# Designing a minibinder against Nocardia farcinica urease subunit beta

The starting design was an 85-residue minibinder that laid two helices against urease subunit beta from Nocardia farcinica. All structures and binding outcomes described here come from computed models of the complex, not from measurements.

Target sequence: MIPGEYLCADGVIEINPGRERIALDVVNTGDRPVQVGSHVHFPQANAALDFDRAAAHGCRLDIPAGTAVRFEPGLAQRVSLVPLAGTREVYGIGPNPPGKLDDPEGEQ

Starting binder sequence: QSLEEIIDEILDFVKEEFSFVKVYKVDEQDLRSMGAELMYMLSQFNLSPKAKRKLRNLHAKYLREIKKTGKIPPADEFIEILKSQ

Predicted structure:
């Protein structure tokens, strides 16, 4: 998506990159492959994956639902991330978004 | 890729999905898509169709149990299925 200050894509580069879709470099620092499914909150992905987890907050992999990315050992891979469906609620009873009221409070 | 390496890769994958369901609200469409994610990953290994079906069924059962109870079941049954195929 472009827009005016970018090349649009119809080209389009998104006008607000990082708000809706971001790209990150990910390195699997472990010694075996790691796969991450389309539904995973990406900052929770396997600790062997090295990437900016703060930048990934609230996001999942920008891949078709029902698929996954395989991260080979030692390989750097660039991934596209999108927000989880409108900022998914965390289960818990604490300071209460409504979708959390039916679970025991996790306190953490 | 050895059987032990396949087991480890699958267990790491399902533990992440189990942690997701324990922490985040998911609906039935999400649960079906997570089952498809498992099958997508399993297709990359030389596993029998019977083992894949057992793994799919167990994964779906555990996702629903975790959603209901908040408790993640032990991995033993996944390991048994993989070692018996």
């Amino acid at each position: 998506m472009i827009p005016g200050e970018y090349l649009c894509a119809d080209g389009v580069i998104e006008i607000n990159p990082g708000r809706e879709r971001i790209a990150l470099d990910v390195v699997n620092t472990g010694d075996r492959p790691v796969q991450v499914g389309s539904h995973v909150h990406f900052p929770q992905a396997n600790a062997a994956l090295d990437f900016d987890r703060a930048a990934a907050h609230g996001c999942r992999l920008d891949i078709p639902a029902g698929t996954a990315v395989r991260f080979e050992p030692g390989l750097a891979q660039r991934v596209s991330l999108v927000p989880l469906a409108g900022t998914r609620e965390v289960y818990g009873i604490g300071p209460n978004p409504p979708g959390k009221l039916d679970d025991p409070e996790g306190e953490q | 890729q050895s059987l032990e390496e396949i087991i480890d890769e699958i267990l790491d994958f399902v533990k992440e999905e189990f942690s997701f369901v324990k922490v985040y609200k998911v609906d039935e469409q999400d649960l079906r898509s997570m089952g498809a994610e498992l099958m997508y990953m399993l297709s990359q290994f030389n596993l029998s169709p019977k083992a894949k079906r057992k793994l799919r069924n167990l994964h779906a059962k555990y996702l629903r149990e975790i959603k209901k109870t908040g408790k993640i079941p032990p991995a033993d049954e996944f390991i048994e299925i993989l070692k018996s195929q």

On binder helix 1, D8 and D12 met target R32, while E9 touched target P33, hydrogen-bonded to target Q35 and formed a salt bridge with target R70. Binder F13 lay along the target's Q35–G37 strand, E16 reached target A45 and N46, and F20 covered the target's H39–H41 loop. Just beyond the helix, binder Y24 contacted target H41 and Q44.

On helix 2, binder D30 and M34 rested against target H39, and E37 hydrogen-bonded to the backbone and side chains of target S38 and H39. Binder A36 and Y40 lined the target's G66–A68 stretch, and binder M41 and Q44 met target Q35.

## The surface around target Q35

The first variant, M41H, lowered predicted affinity. Histidine still touched target Q35 as methionine had, but binder E9 lost its hydrogen bond to that residue and its salt bridge to target R70. New contacts elsewhere did not appear to compensate. A rigid, polar ring may fit this spot less well than a nonpolar chain, and the starting design was retained.

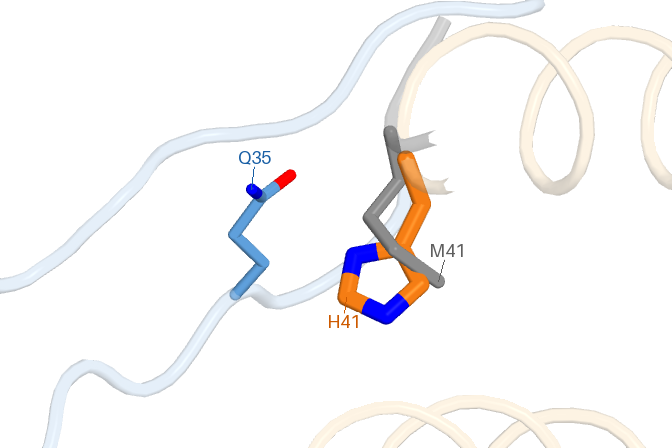
M41H beside target Q35, with the old side chain in gray, the new one in orange and the target in blue. Dashes in these pictures mark polar contacts in a single prediction; only those that persist from model to model count as bonds in the text.

With M41L, the modelled interaction got stronger. Leucine lay against the same target residue, Q35, so the contacts alone do not explain the gain. Being nonpolar and less flexible than methionine, it may give up less freedom on binding. This became the best design so far.

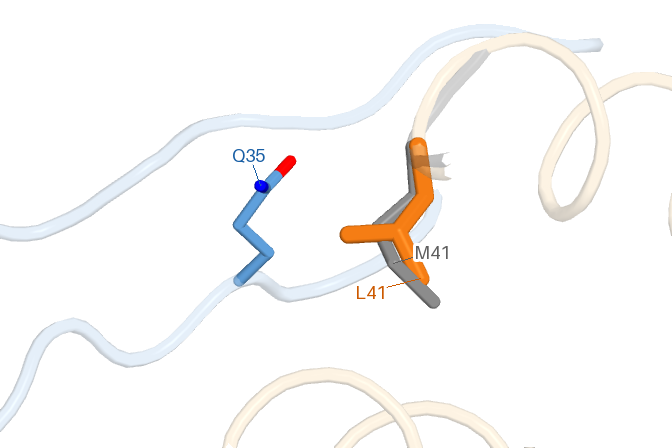
M41L beside target Q35.

## The loops bearing target H39 and N46

E9Q+E37Q+Y40H was expected to reduce affinity sharply. The binder could no longer be placed reliably, so its new contacts are unknown. The mutations removed the charge facing target R70, neutralized the glutamate bonded to target S38 and H39, and replaced the ring lying on target T67 and A68. Any of these could have contributed, and none was kept.

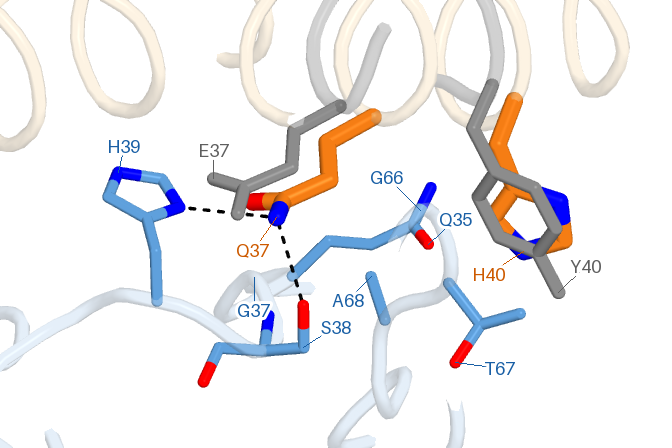
E37Q and Y40H near target Q35, S38, H39, T67 and A68.

Predicted affinity was much lower for E16F, which gave no dependable binding arrangement and was dropped. Glutamate had rested against target A45 and N46 and hydrogen-bonded to the backbone of the latter. Phenylalanine cannot make that bond, and its bulk probably suits this polar stretch of backbone poorly.

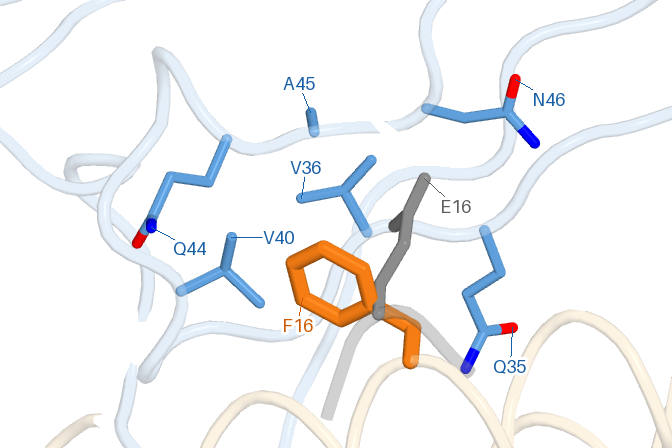
E16F among target Q35, V36, V40, Q44, A45 and N46.

E16H+K25M+E37Y made the modelled interaction far weaker and left the binder's placement uncertain. Rings replaced the glutamates that had bonded to target N46 and to target S38 and H39, while methionine replaced a lysine touching target Y91. Disrupted backbone hydrogen bonds are a plausible cause, though the mutations cannot be judged separately. The M41L design remained the best so far.

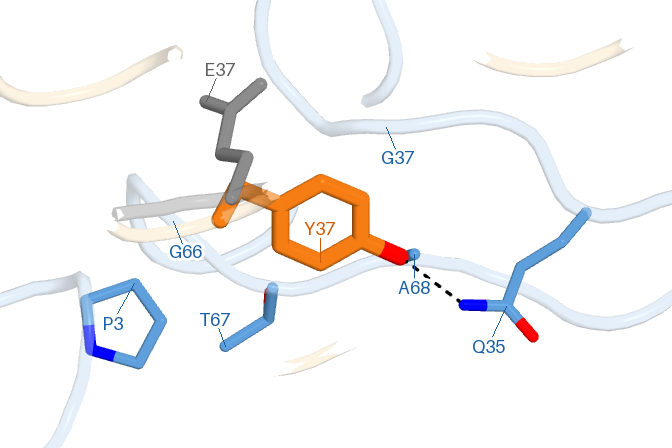
E37Y near target Q35, G37, G66 and T67, with the old binder laid onto the new pose.

D30Y also lowered predicted affinity greatly. Aspartate had hydrogen-bonded to target H39, whereas tyrosine only leaned against it and reached target Y91. The binder shifted, F13 lost contact with target Q35 and G37, and E9 lost its hydrogen bond to target Q35. The larger side chain may have displaced helix 1 from the strand, and D30 was retained.

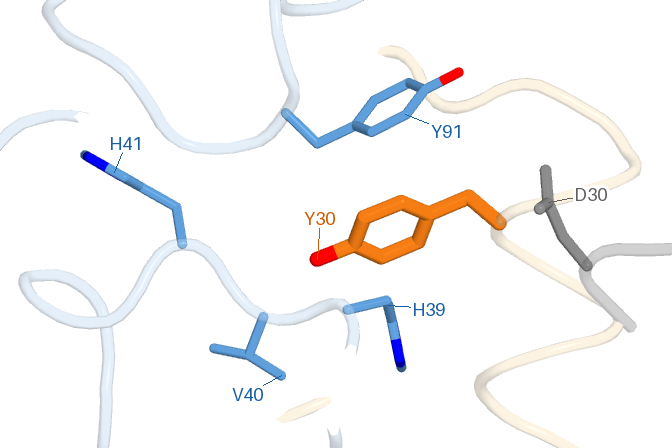
D30Y with target H39, V40, H41 and Y91.

E16Q+S33E+Y40A was expected to enhance affinity. Binder Q16 kept the backbone hydrogen bond to target N46 and added one to the backbone of target Q35, plausibly because an amide can donate as well as accept. Where binder S33 had only grazed the surface, E33 hydrogen-bonded to target H39 and touched target A65. Binder A40 gave up tyrosine's packing on target T67 and A68, while E37 gained contact with target T67. No single mutation can take the credit, and all three were carried forward with M41L.

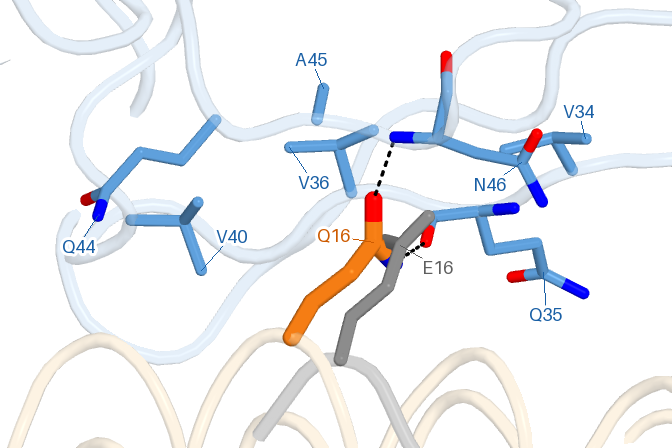
E16Q among target V34, Q35, V36, V40, A45 and N46.

E33H left predicted affinity about the same. Histidine lost the hydrogen bond to target H39 but lay against target H39, A65 and G66. The binder moved, rearranging its contacts with target R32 and losing hydrogen bonds to target Q35. The bond from binder E33 therefore seems replaceable, although glutamate stayed in the design.

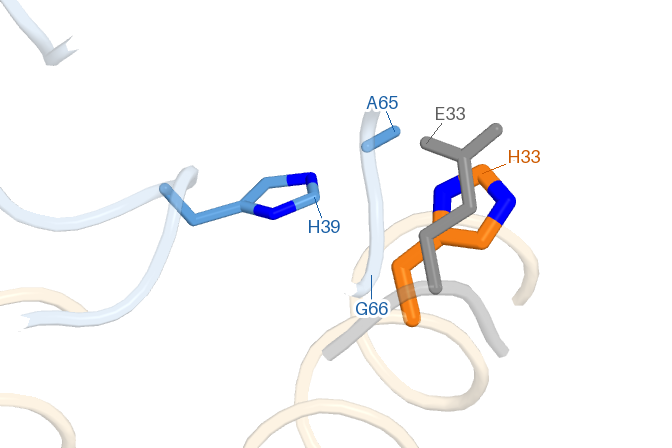
E33H beside target H39, A65 and G66.

For F13I+E33I+A40N, the modelled interaction got much weaker. Binder I13 touched target Q35 and V36 instead of Q35 and G37, I33 kept its packing but could not hydrogen-bond to target H39, and N40 made only glancing contact. Binder Q16 also lost its backbone bonds. Because E33H had tolerated losing the bond to target H39, the changes along helix 1 are a plausible cause, though not an isolated one. The variant was set aside.

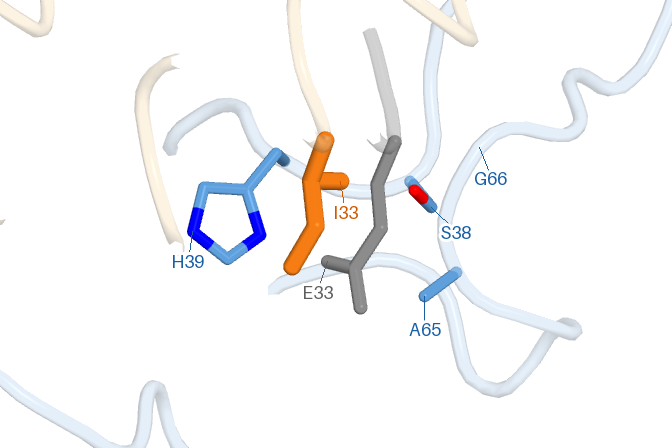
E33I beside target S38, H39, A65 and G66.

## The interface rim and target R32 and R70

K22Y produced no clear change in predicted affinity and was not kept. Lysine had made no lasting contact, and tyrosine merely brushed target Y91, I93, P95 and L101. An aromatic ring this far out probably buries too little surface to matter.

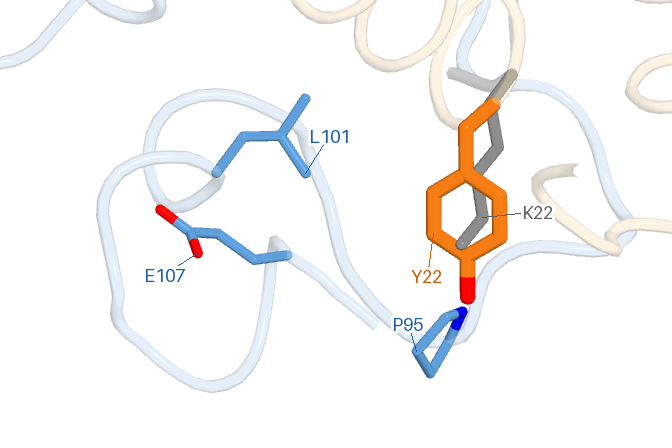
K22Y near target P95, L101 and E107.

The binder mutation Q44E strengthened the modelled interaction. Glutamine had hydrogen-bonded to target Q35, whereas glutamate lay against target R70 and formed a salt bridge with it. The binder shifted, and E9 lost its own hydrogen bond to target Q35 while staying paired with the arginine. Added charge complementarity appears to have outweighed those losses, and Q44E joined the best design so far.

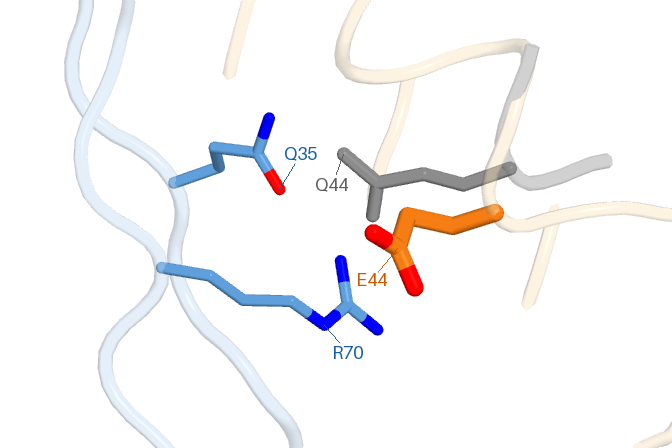
Binder Q44E with target Q35 and R70.

D12K+F13Y+D27M was expected to reduce affinity severely, and no trustworthy placement emerged. Binder D12 had hydrogen-bonded to target N46, F13 had covered target Q35 and G37, and D27 had lacked a stable partner. A positive charge near target R32 or an extra hydroxyl against the strand could each be unfavorable, but this variant cannot distinguish them. All three mutations were discarded.

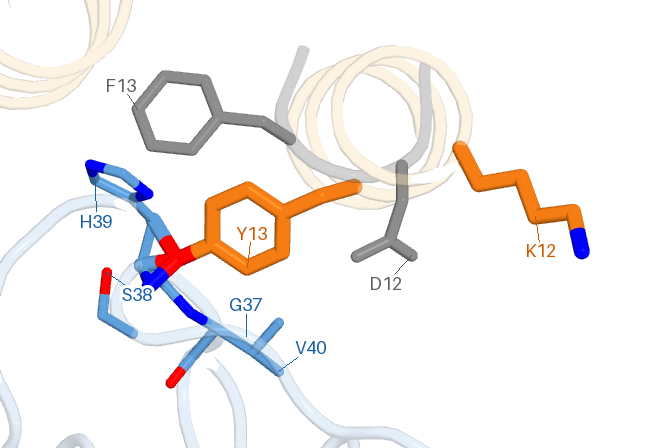
F13Y and D12K with target G37, S38, H39 and V40, with the old binder laid onto the new pose.

With D8Y, predicted affinity was essentially unchanged. Tyrosine still lay against target R32 but could not reproduce aspartate's salt bridge. Elsewhere, binder Q16 lost its bond to target N46, while binder Y24 and K25 gained polar contacts with target H41 and D102, respectively. The charge at binder position 8 seems optional, though D8 was retained.

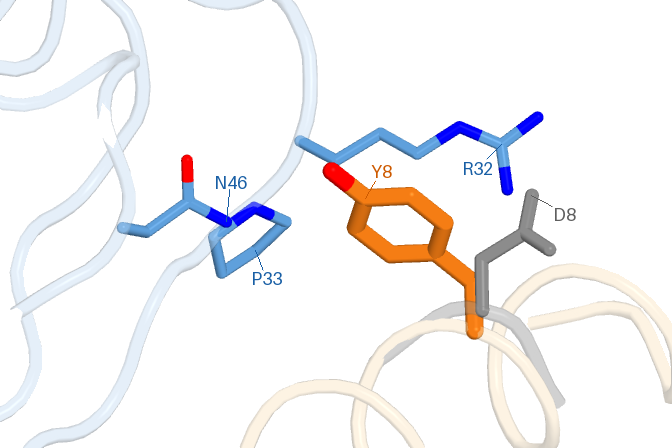
D8Y near target R32, P33 and N46.

## The target's G37–H41 and G66–R70 segments

A40L left the modelled interaction about as strong as before. Alanine had scarcely reached the target, and leucine restored the packing on target T67 and A68 that tyrosine once supplied. However, the binder shifted, F13 lost target G37, and Q16 moved its backbone bonds from target Q35 and N46 to target Q44 and A45. Filling this space brought no evident net benefit, so alanine stayed.

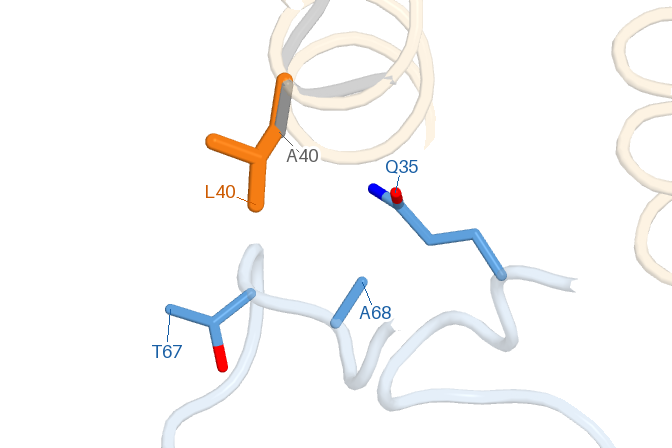
A40L near target Q35, T67 and A68, with the old binder laid onto the new pose.

Y24F+E37D+L41M was expected to have little effect on affinity. In a shifted pose, the shorter binder D37 kept hydrogen bonds to the backbone of target S38 and H39 and added others to that of target G66 and T67. The ring at binder position 24 moved from target L84 to target H41, T87, R88 and V90, and binder M41 still touched target Q35. Since leucine had earlier outperformed methionine, opposing effects may have cancelled. The set was not adopted.

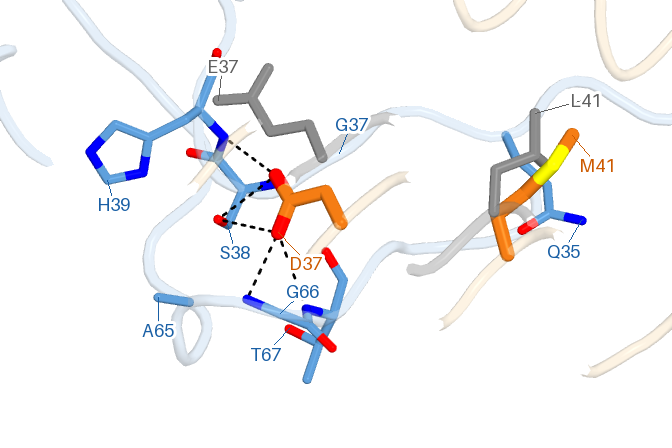
E37D and L41M with target Q35, G37, S38, H39, G66 and T67.

F20L gave far lower predicted affinity. Phenylalanine had spanned target H39, V40 and L84, but leucine reached only the histidine. The binder moved, and its Y24 also lost target L84. Hydrophobicity alone seems insufficient here, where a broad, flat ring can bridge several residues, and F20 was kept.

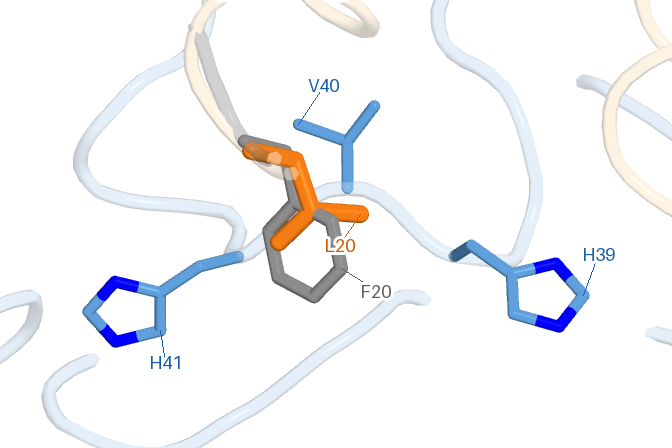
F20L beside target H39, V40 and H41, with the old binder laid onto the new pose.

On its own, E37Q made the modelled interaction much weaker. Glutamine kept a hydrogen bond to the side chain of target S38 and gained one to the backbone of target T67, but lost the bonds to target H39 and to the S38 backbone. A carboxylate can accept hydrogen bonds from neighboring backbone NH groups through both oxygens, which an amide cannot match. Together with the tolerated variant containing E37D, this suggests that the acid matters more than side-chain length. Binder E37 remained.

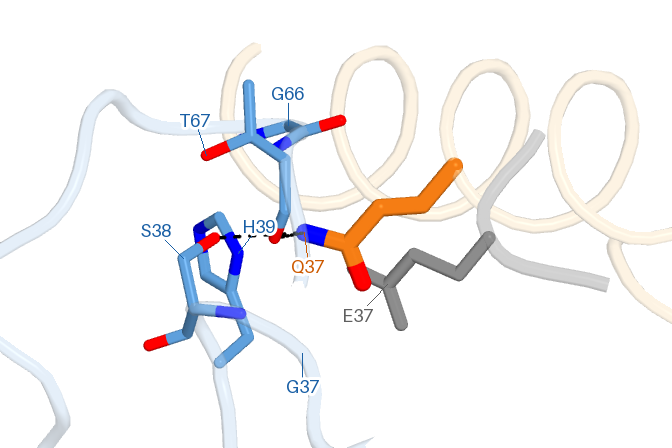
E37Q among target G37, S38, H39, G66 and T67.

Predicted affinity held roughly level with F45Y+K54R+I66V. None of the original residues had a persistent target contact. Binder Y45 only skimmed target R70, and R54 and V66 on binder helix 3 stayed out of the interface. Binder Q16 lost its backbone bonds without an evident penalty, which cautions against reading too much into any single modelled contact. These mutations were not carried forward.

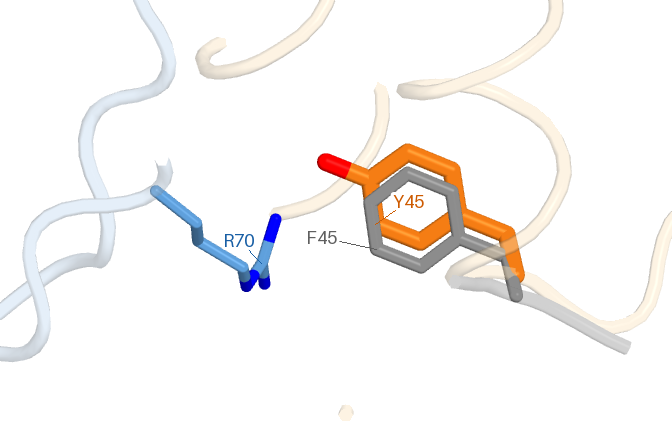
F45Y near target R70.

## The whole interface

The best design overall carried E16Q+S33E+Y40A+M41L+Q44E. Its predicted affinity was far higher than that of the starting design, and its interface was modelled with confidence.

Final binder sequence: QSLEEIIDEILDFVKQEFSFVKVYKVDEQDLREMGAELMALLSEFNLSPKAKRKLRNLHAKYLREIKKTGKIPPADEFIEILKSQ

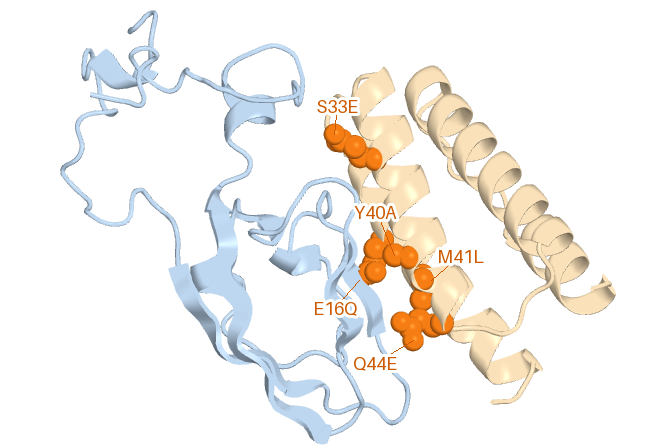
The final complex, with the target in pale blue, the binder in pale orange and the side chains that differ from the start as orange spheres.

The predictions favor a binder anchored on the target's S38–V40 loop. The clearest preferences are a carboxylate at binder position 37 to engage the loop's backbone, phenylalanine at 20 to span target H39, V40 and L84, and a small hydrogen-bonding residue such as aspartate at 30. Around that core, they favor leucine at binder position 41 against target Q35 and glutamate at 44 facing target R70. A slender polar side chain suits binder position 16, although the support for glutamine in particular, like that for keeping binder E9, D12 and F13, comes only from combined mutations.

The models argue against neutralizing binder E37, shrinking F20 to leucine, placing bulky aromatic rings at binder positions 16 or 30, or putting histidine at 41. Binder positions 8, 22, 33 and 40 each tolerated a single substitution, but the larger side chains tried there on their own brought no predicted gain.